A phenylalanine on one of the target's strands offers a binder both an aromatic ring to lean against and a backbone edge for hydrogen bonding. The target is a bacterial SnoaL-like domain-containing protein, and the binder is a 112-residue nanobody. All the structures and binding outcomes here come from computation, and none has been measured.

Target sequence: MNTTTRTEMPTPVARYFTGMNALDGDAMAAAFAEDGMVNDIRREFLGRDAIRRWAEEESVAAKVVVTRFVQARAHHGDWIADVEVDGEYDKTGLPDPLVLTFYFSLDGDEVSRLIIIGNRPDEPES

Starting nanobody: EVQLVESGGGLVQAGGSLRLSCVASGITIRFNYMAWYRQPPGNERDWVATIVGDYIGYADSVKGRFTVSRDNAKNTLYLQMNSLEPEDTATYYCWDLYEGIWGQGTLVTVSS

Modelled complex:
């Protein structure tokens, strides 16, 4: 089973990650359909304008970048990536490295939905 | 063992051109998310350009002057730098996102 570099990244996903790593909120938002959506761990942002503000305030302001792909796969026309991130956010209580799952729903050459899921420990802290 | 090795840096006068190369070994770069970054002296590493599949993106500061390309047969990433300015002086690094690896860098010095 091929889980990594053999799956070609769709253009709208490439546009999003390039914008993210360039710290360019306008570029991140431009990857989305006009009525696109981001769900960032239960916080929902609808439409390009809201997505741009979220990207600027949450990602760019904290200098969040992807540092490595853990894995990626296509799933029924969707594209899912587990990525390591770093940035200037408060890291208290977060795993190191921090790995997030990005679930991209695509509509043609645009992202219709991005769902970001954090990884959490299964066991309570003693 | 995965390696990225940059070359092609040097001293060039303002307005000149250089072509940087990044030869990859231990991976095939054809579909990988590859990028160029640069670190000016005493400063942080800045994004310059990305190529992944058919997608190419550039930082605003280099648009129209720099061109990233890839030769899959040689497993080599290129950065063509034209109309160089003293502000382009930096160590240039090749980066592969999928492996999370950097090259060792190649120094470009642009004199006025």
């Amino acid at each position: 089973m091929n889980t990594t570099t053999r799956t070609e990244m769709p253009t709208p996903v490439a546009r999003y990650f390039t914008g993210m790593n360039a710290l360019d909120g306008d570029a991140m938002a431009a990857a989305f359909a006009e009525d696109g959506m981001v769900n960032d761990i239960r916080r929902e942002f609808l439409g390009r304008d809201a997505i741009r503000r979220w990207a600027e305030e949450e990602s760019v302001a904290a200098k969040v970048v992807v540092t490595r792909f853990v894995q990626a796969r296509a799933h029924h026309g969707d594209w899912i990536a587990d990525v390591e991130v770093d940035g200037e956010y408060d890291k208290t209580g977060l795993p190191d490295p921090l790995v997030l799952t990005f679930y991209f729903s695509l509509d043609g050459d645009e992202v219709s939905r991005l769902i970001i899921i954090g990884n959490r420990p299964d066991e309570p802290e003693s | 063992e995965v390696q990225l090795v940059e070359s092609g840096g040097g001293l060039v006068q303002a307005g000149g051109s250089l072509r940087l190369s990044c030869v990859a070994s231990g991976i095939t770069i054809r579909f990988n998310y590859m990028a160029w970054y640069r670190q000016p002296p005493g400063n942080e590493r800045d994004w310059v350009a990305t190529i992944v599949g058919d997608y190419i993106g550039y930082a605003d500061s280099v648009k129209g002057r720099f061109t990233v390309s890839r030769d899959n047969a040689k497993n080599t990433l290129y950065l063509q730098m034209n109309s160089l300015e003293p502000e382009d002086t930096a160590t240039y690094y090749c980066w592969d996102l999928y492996e999370g690896i950097w090259g060792q860098g190649t120094l470009v010095t642009v004199s006025s």

Residues are numbered sequentially along each chain, without an antibody numbering scheme. The phenylalanine is the target's Phe69, which follows Val66, Thr67 and Arg68 in the strand. The nanobody's CDR3 lies against this stretch. CDR1, CDR2 and the framework residue Trp47 cover a helical face running from the target's Thr11 to Ala22, along with the nearby loop residues Glu8 and Met9.

Each variant is made from, and compared with, the incumbent, meaning the best design so far. Mutations are always in the binder.

## Variant 1: Leu97Phe and Glu99Asp

In CDR3, Leu97 lies along the target's Val66 to Phe69 and shares a backbone hydrogen bond with Phe69, while Glu99 only grazes Arg68. Summary for this pair: a large predicted setback. No reliable complex emerges. The bulkier ring or the shorter acid could be responsible, and we cannot separate them here.

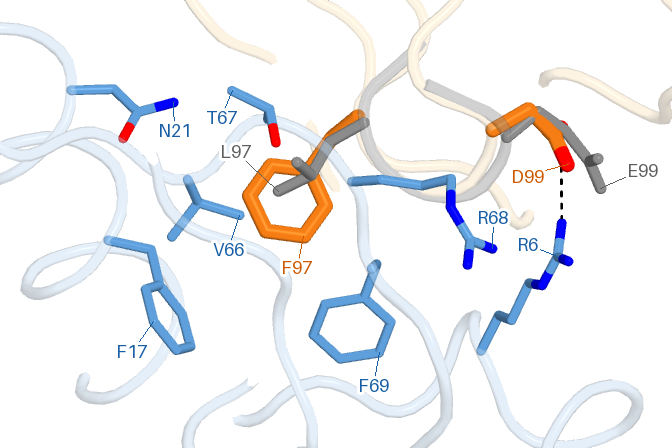
Leu97Phe and Glu99Asp near the target's Arg6 and Val66 to Phe69, with old side chains in gray, new ones in orange and target residues in blue. The close-ups each come from a single predicted structure, whose polar contacts are dashed; a bond that most other predictions lack is treated as absent in the text.

## Variant 2: Tyr55Arg and Glu99Asp

Tyr55, in CDR2, rests on Ala14, Arg15 and Thr18 of the target helix, and Glu99 sits at the edge of Arg68. With these mutations, predicted binding weakens sharply. The binder's placement becomes uncertain. A positive charge beside the target's Arg15 is plausibly unfavorable, but Glu99Asp is again a possible cause.

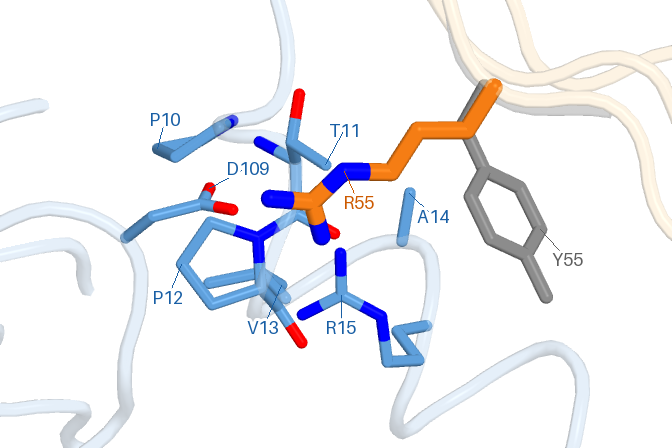
Tyr55Arg near the target's Thr11, Ala14 and Arg15, with the variant laid onto the earlier design's pose.

## Variant 3: Phe31Ser and Tyr98Asn

Phe31, in CDR1, contacts the target's Glu8, and Tyr98, in CDR3, covers Met9 and Phe69. This variant looks like a better binder than the incumbent in the predictions, and both mutations are carried forward.

Ser31 has no steady partner, and Asn98 just brushes the target's Arg68 and Phe69. The binder's Tyr33 now reaches Phe69, while its Leu97 loses Val66 and Arg68. Shedding aromatic bulk may let the loops settle more comfortably, though neither mutation can be credited alone.

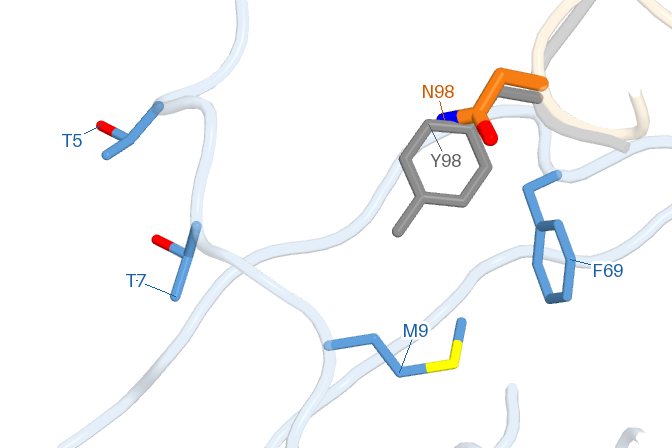
Tyr98Asn beside the target's Met9 and Phe69.

## Variant 4: Leu97Phe

In the new incumbent, Leu97 meets the target's Phe69 through both packing and the backbone hydrogen bond. After Leu97Phe alone, the predicted affinity is much lower. The ring keeps those interactions and adds the target's Asn21 and Val66. Touching more residues need not mean fitting better, and a rigid ring may be awkward in this space.

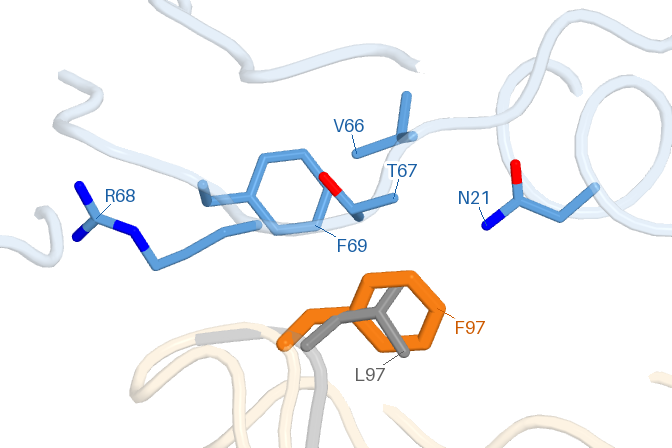
Leu97Phe among the target's Asn21, Val66 and Phe69.

## Variant 5: Val52Ala

Val52, in CDR2, sits against the target's Met9. Summary for Val52Ala: a predicted improvement, and the variant becomes the incumbent.

Ala52 makes only glancing contact with the target's Ala14, but its neighbors rearrange. The binder's Ser31 gains Glu8, Tyr55 gains Thr11, and Tyr33 trades packing on Phe69 for packing on Thr18. The smaller side chain probably lets the surrounding residues seat better on the helix.

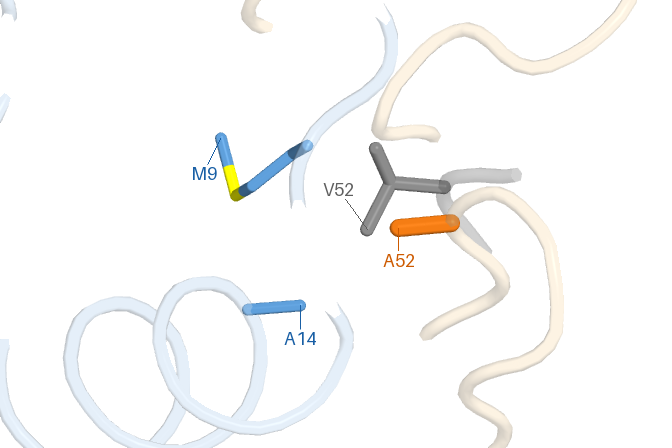
Val52Ala next to the target's Met9 and Ala14.

## Variant 6: Leu97Phe

With Ala52 in place, Leu97 again spans the target's Val66 to Phe69. With Leu97Phe in this background, modelled binding weakens greatly. Phe97 retains Val66, Phe69 and the backbone hydrogen bond but not Thr67 or Arg68, and the binder's Tyr33 stops packing on Thr18. The same result in two backgrounds suggests that the ring itself fits poorly.

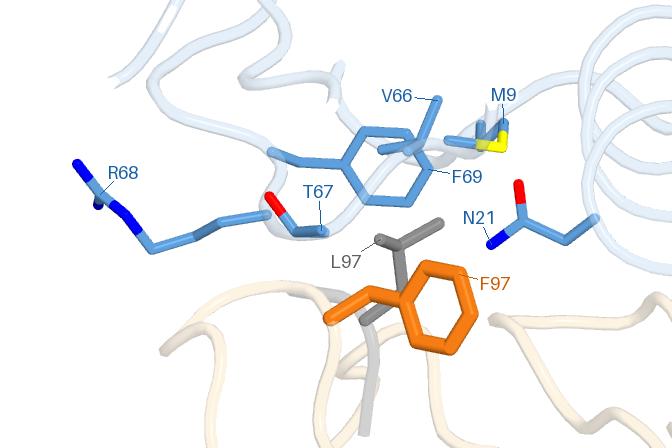
Leu97Phe against the target's Val66, Thr67, Arg68 and Phe69.

## Variant 7: Leu97Ile

This mutation swaps Leu97, lying along the target's Val66 to Phe69, for its isomer. The Leu97Ile variant is predicted to be a far worse binder than the incumbent. Ile97 keeps Val66, Phe69 and the backbone hydrogen bond, and the binder's Tyr33 picks up Phe69. These contacts do not explain so large a drop. Isoleucine branches right beside the backbone, which may be awkward where that backbone pairs with the target.

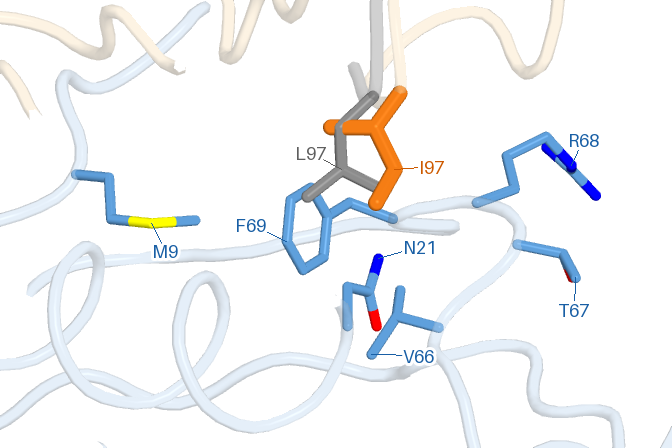
Leu97Ile with the target's Val66 to Phe69 and nearby Met9 and Asn21.

## Variant 8: Glu99Gln

In the incumbent, Glu99 forms a salt bridge with the target's Arg6. After Glu99Gln, the computed affinity is about the same, so Glu99 stays. Gln99 gives up the bridge and only skims the target's Arg68, while the binder's Tyr33 gains Phe69 and Ser31 loses Glu8. The bridge seems to contribute little, as is common for charge pairs exposed to water.

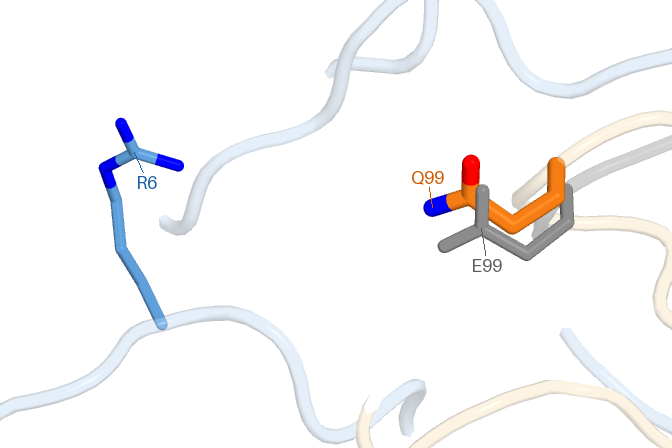
Glu99Gln near the target's Arg6.

## Variant 9: Tyr33Ser

Tyr33, in CDR1, packs against the target's Met9, Ala14 and Thr18, and hydrogen bonds to Thr18, including its backbone. Summary for Tyr33Ser: a major setback in predicted binding. No dependable pose is found. Serine keeps a hydroxyl, but probably cannot reach Thr18 or fill the space the ring leaves.

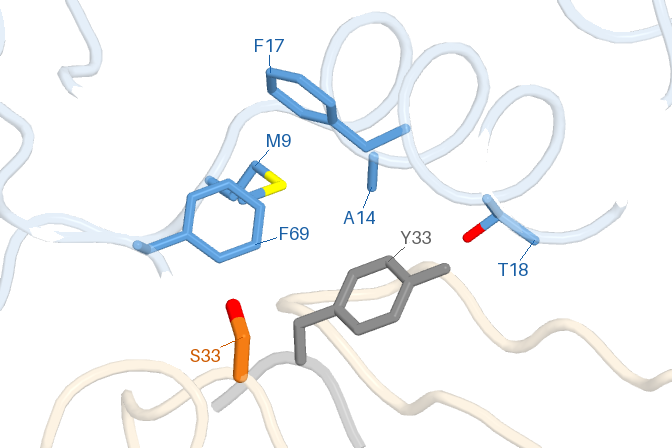
Tyr33Ser facing the target's Met9, Ala14 and Thr18.

## Variant 10: Tyr33Trp and Tyr55Thr

Both tyrosines contact the target's Ala14 and Thr18, with Tyr33 also on Met9 and Tyr55 on Thr11 and Arg15. With this pair of mutations, expected binding falls steeply. The complex is too uncertain to read contacts from. Tryptophan adds bulk and lacks the hydroxyl, while threonine covers less helix, and either could account for the loss.

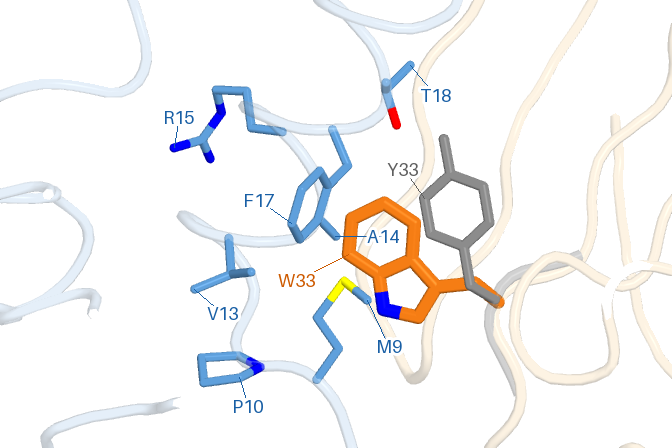
Tyr33Trp near the target's Met9, Ala14, Phe17 and Thr18, shown on the earlier design's pose.

## Variant 11: Tyr33Asp

Here only Tyr33 changes, with its packing on the target's Met9, Ala14 and Thr18 and its hydrogen bonds to Thr18. The Tyr33Asp variant looks like a much worse binder than the incumbent in the model. It has no well-defined pose. Aspartate is short, like serine, and would also bring a charge to a largely nonpolar patch.

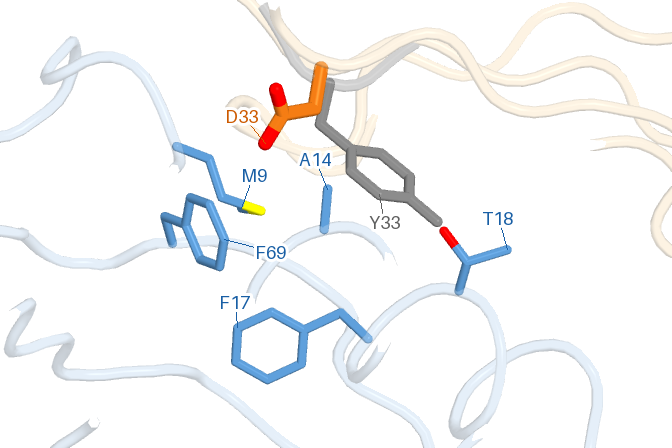
Tyr33Asp by the target's Met9, Phe17 and Thr18, superimposed on the earlier design's pose.

## Variant 12: Gly100Asp

Gly100, in CDR3, makes only marginal contact with the target's Thr67 and Arg68. After Gly100Asp, the predicted affinity is far lower. The binder no longer docks convincingly, which such light contacts do not explain. Glycine may permit a backbone shape that the loop needs, or the new acid may be repelled by the target's nearby Glu84.

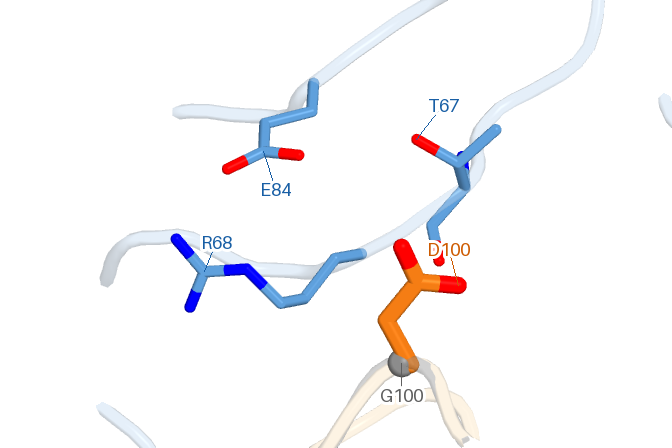
Gly100Asp near the target's Thr67, Arg68 and Glu84, placed on the earlier design's pose.

## Variant 13: Tyr55Asp and Trp95Val

Tyr55 covers the target helix from Thr11 to Thr18, and Trp95, in CDR3, leans on Thr67 in the strand. Summary for the two together: a severe predicted setback. No trustworthy arrangement remains. Removing a large ring from each side of the interface probably costs packing, but the share of each is unknown.

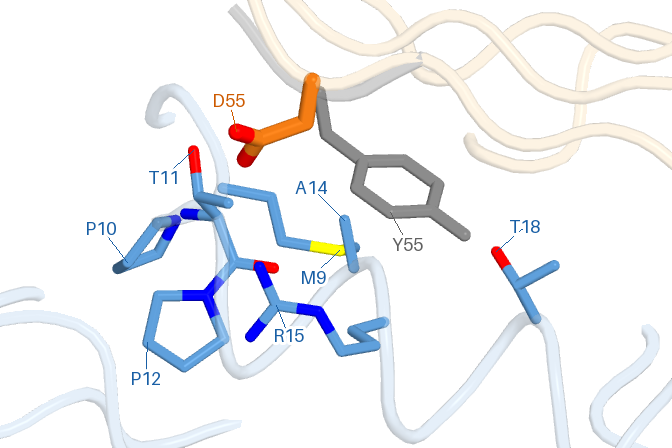
Tyr55Asp over the target's Thr11, Ala14, Arg15 and Thr18, overlaid on the earlier design's pose.

## Variant 14: Asp54Pro and Tyr55Arg

Asp54, in CDR2, lies close to the like charge of the target's Glu8, and Tyr55 lies on the helix, including Arg15. With these mutations, computed binding weakens drastically. The model cannot place the binder securely. Proline may distort the loop and arginine may be repelled by Arg15, outweighing any relief from removing the acid.

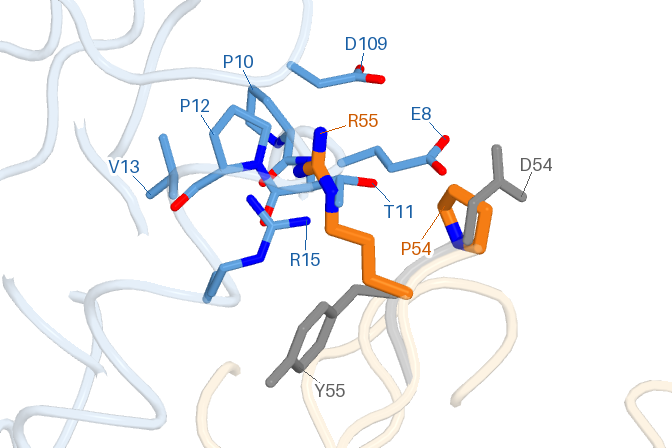
Asp54Pro and Tyr55Arg near the target's Glu8, Thr11 and Arg15, laid onto the earlier design's pose.

## Variant 15: Leu97Glu

Leu97 provides nonpolar packing along the target's Val66 to Phe69, plus the backbone hydrogen bond. The Leu97Glu variant is expected to bind far worse than the incumbent. Its binding mode is unresolved. Burying a carboxylate between the target's Val66 and Phe69 would strip it of water, a likely source of the penalty.

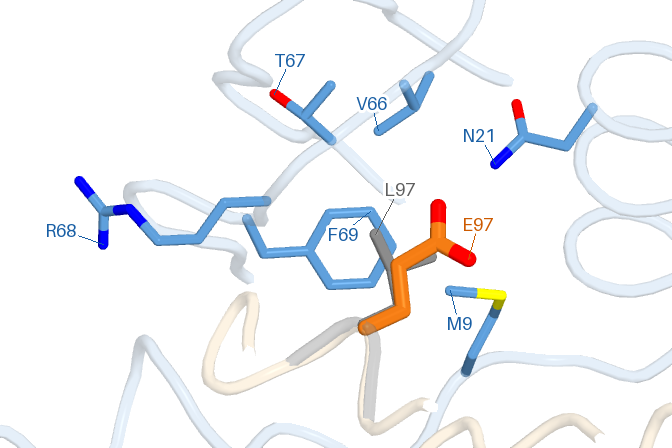
Leu97Glu beside the target's Val66 to Phe69, shown on the earlier design's pose.

## Variant 16: Tyr55Gln and Glu99Ser

Tyr55 contacts the target's Thr11, Ala14, Arg15 and Thr18, and Glu99 pairs with Arg6. After both mutations, the modelled affinity is much lower. Again there is no credible pose. Since Glu99Gln gives up the salt bridge at no clear cost, the lost tyrosine is the likelier cause, although serine at 99 is untested alone.

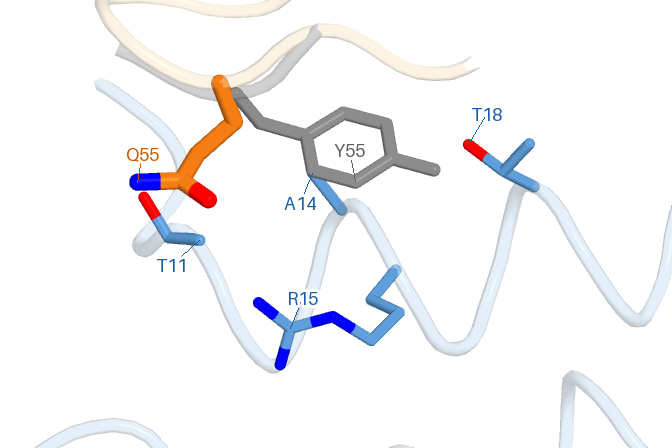
Tyr55Gln against the target's Thr11, Ala14, Arg15 and Thr18, superimposed on the earlier design's pose.

## Variant 17: Asp54Ser

Asp54 holds its negative charge near the target's Glu8. Summary for Asp54Ser: a neutral change in predicted binding, and Asp54 is retained. Ser54 hydrogen bonds to Glu8, with a backbone bond as well, and the binder's Tyr33 gains Phe69. The chemistry looks more favorable, yet brings no clear benefit, perhaps because water already screens the two acids.

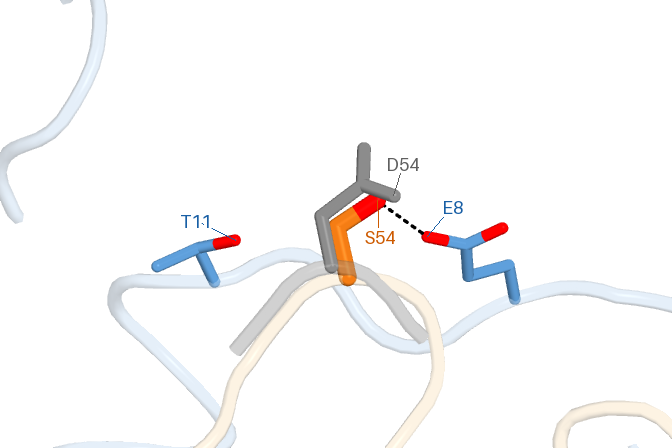
Asp54Ser near the target's Glu8 and Thr11.

## Variant 18: Leu97Met

Leu97 still runs along the target's Val66 to Phe69, with its backbone bonded to Phe69. With Leu97Met, predicted binding improves, and the mutation is kept.

Met97 holds Val66, Phe69 and the backbone hydrogen bond, while the binder's Trp95 gains Val66 and Asn98 packs against Phe69. Phe97 and Ile97 have the same partners as Met97 in this background, so the difference probably lies in shape. A flexible, unbranched, nonpolar chain may adapt to the strand and let its neighbors close in.

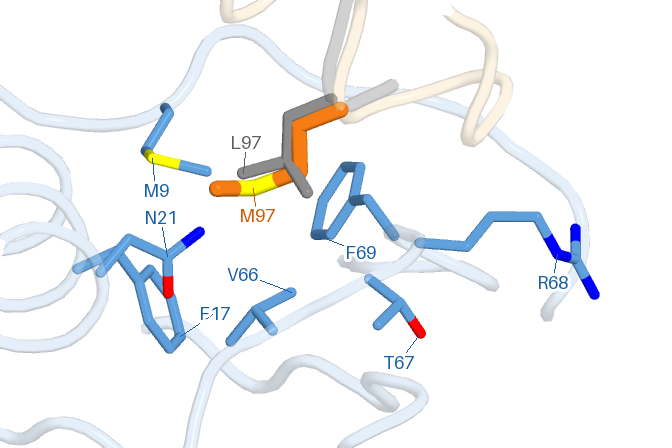
Leu97Met among the target's Met9, Phe17, Asn21 and Val66 to Phe69.

## The resulting design

The best design overall is variant 18, carrying Phe31Ser, Val52Ala, Leu97Met and Tyr98Asn. It is predicted to bind far better than the starting nanobody, and its interface is modelled with confidence.

Final nanobody: EVQLVESGGGLVQAGGSLRLSCVASGITIRSNYMAWYRQPPGNERDWVATIAGDYIGYADSVKGRFTVSRDNAKNTLYLQMNSLEPEDTATYYCWDMNEGIWGQGTLVTVSS

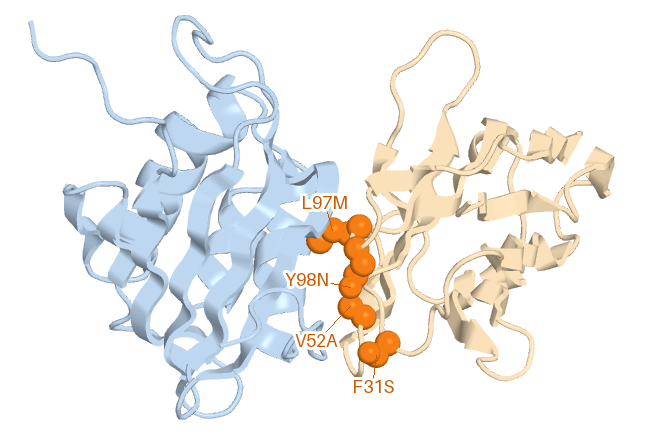
The whole final complex, with the target in pale blue, the binder in pale orange and the side chains that differ from the start as orange spheres.

## What this target wants

On the target helix, the predictions favor tyrosine at binder position 33, packing on Met9, Ala14 and Thr18 and hydrogen bonding to Thr18. Tyrosine also appears preferred at 55, although it is only ever replaced alongside another mutation. Nearby, position 52 does better with alanine than valine. The binder's Trp47 covers Thr18 and Ala22 but is untested.

On the target strand, they favor a flexible nonpolar residue at binder position 97, methionine ahead of leucine, with its backbone bonded to Phe69. Trp95 adds packing on Val66 and Thr67, though its contribution is not isolated. Small polar residues at 31 and 98 are favored as a pair over the original aromatics, while the charges at 54 and 99 seem to matter little.

The changes to avoid, according to the predictions, are short polar side chains at 33, aspartate in place of Gly100, and phenylalanine, isoleucine or glutamate at 97.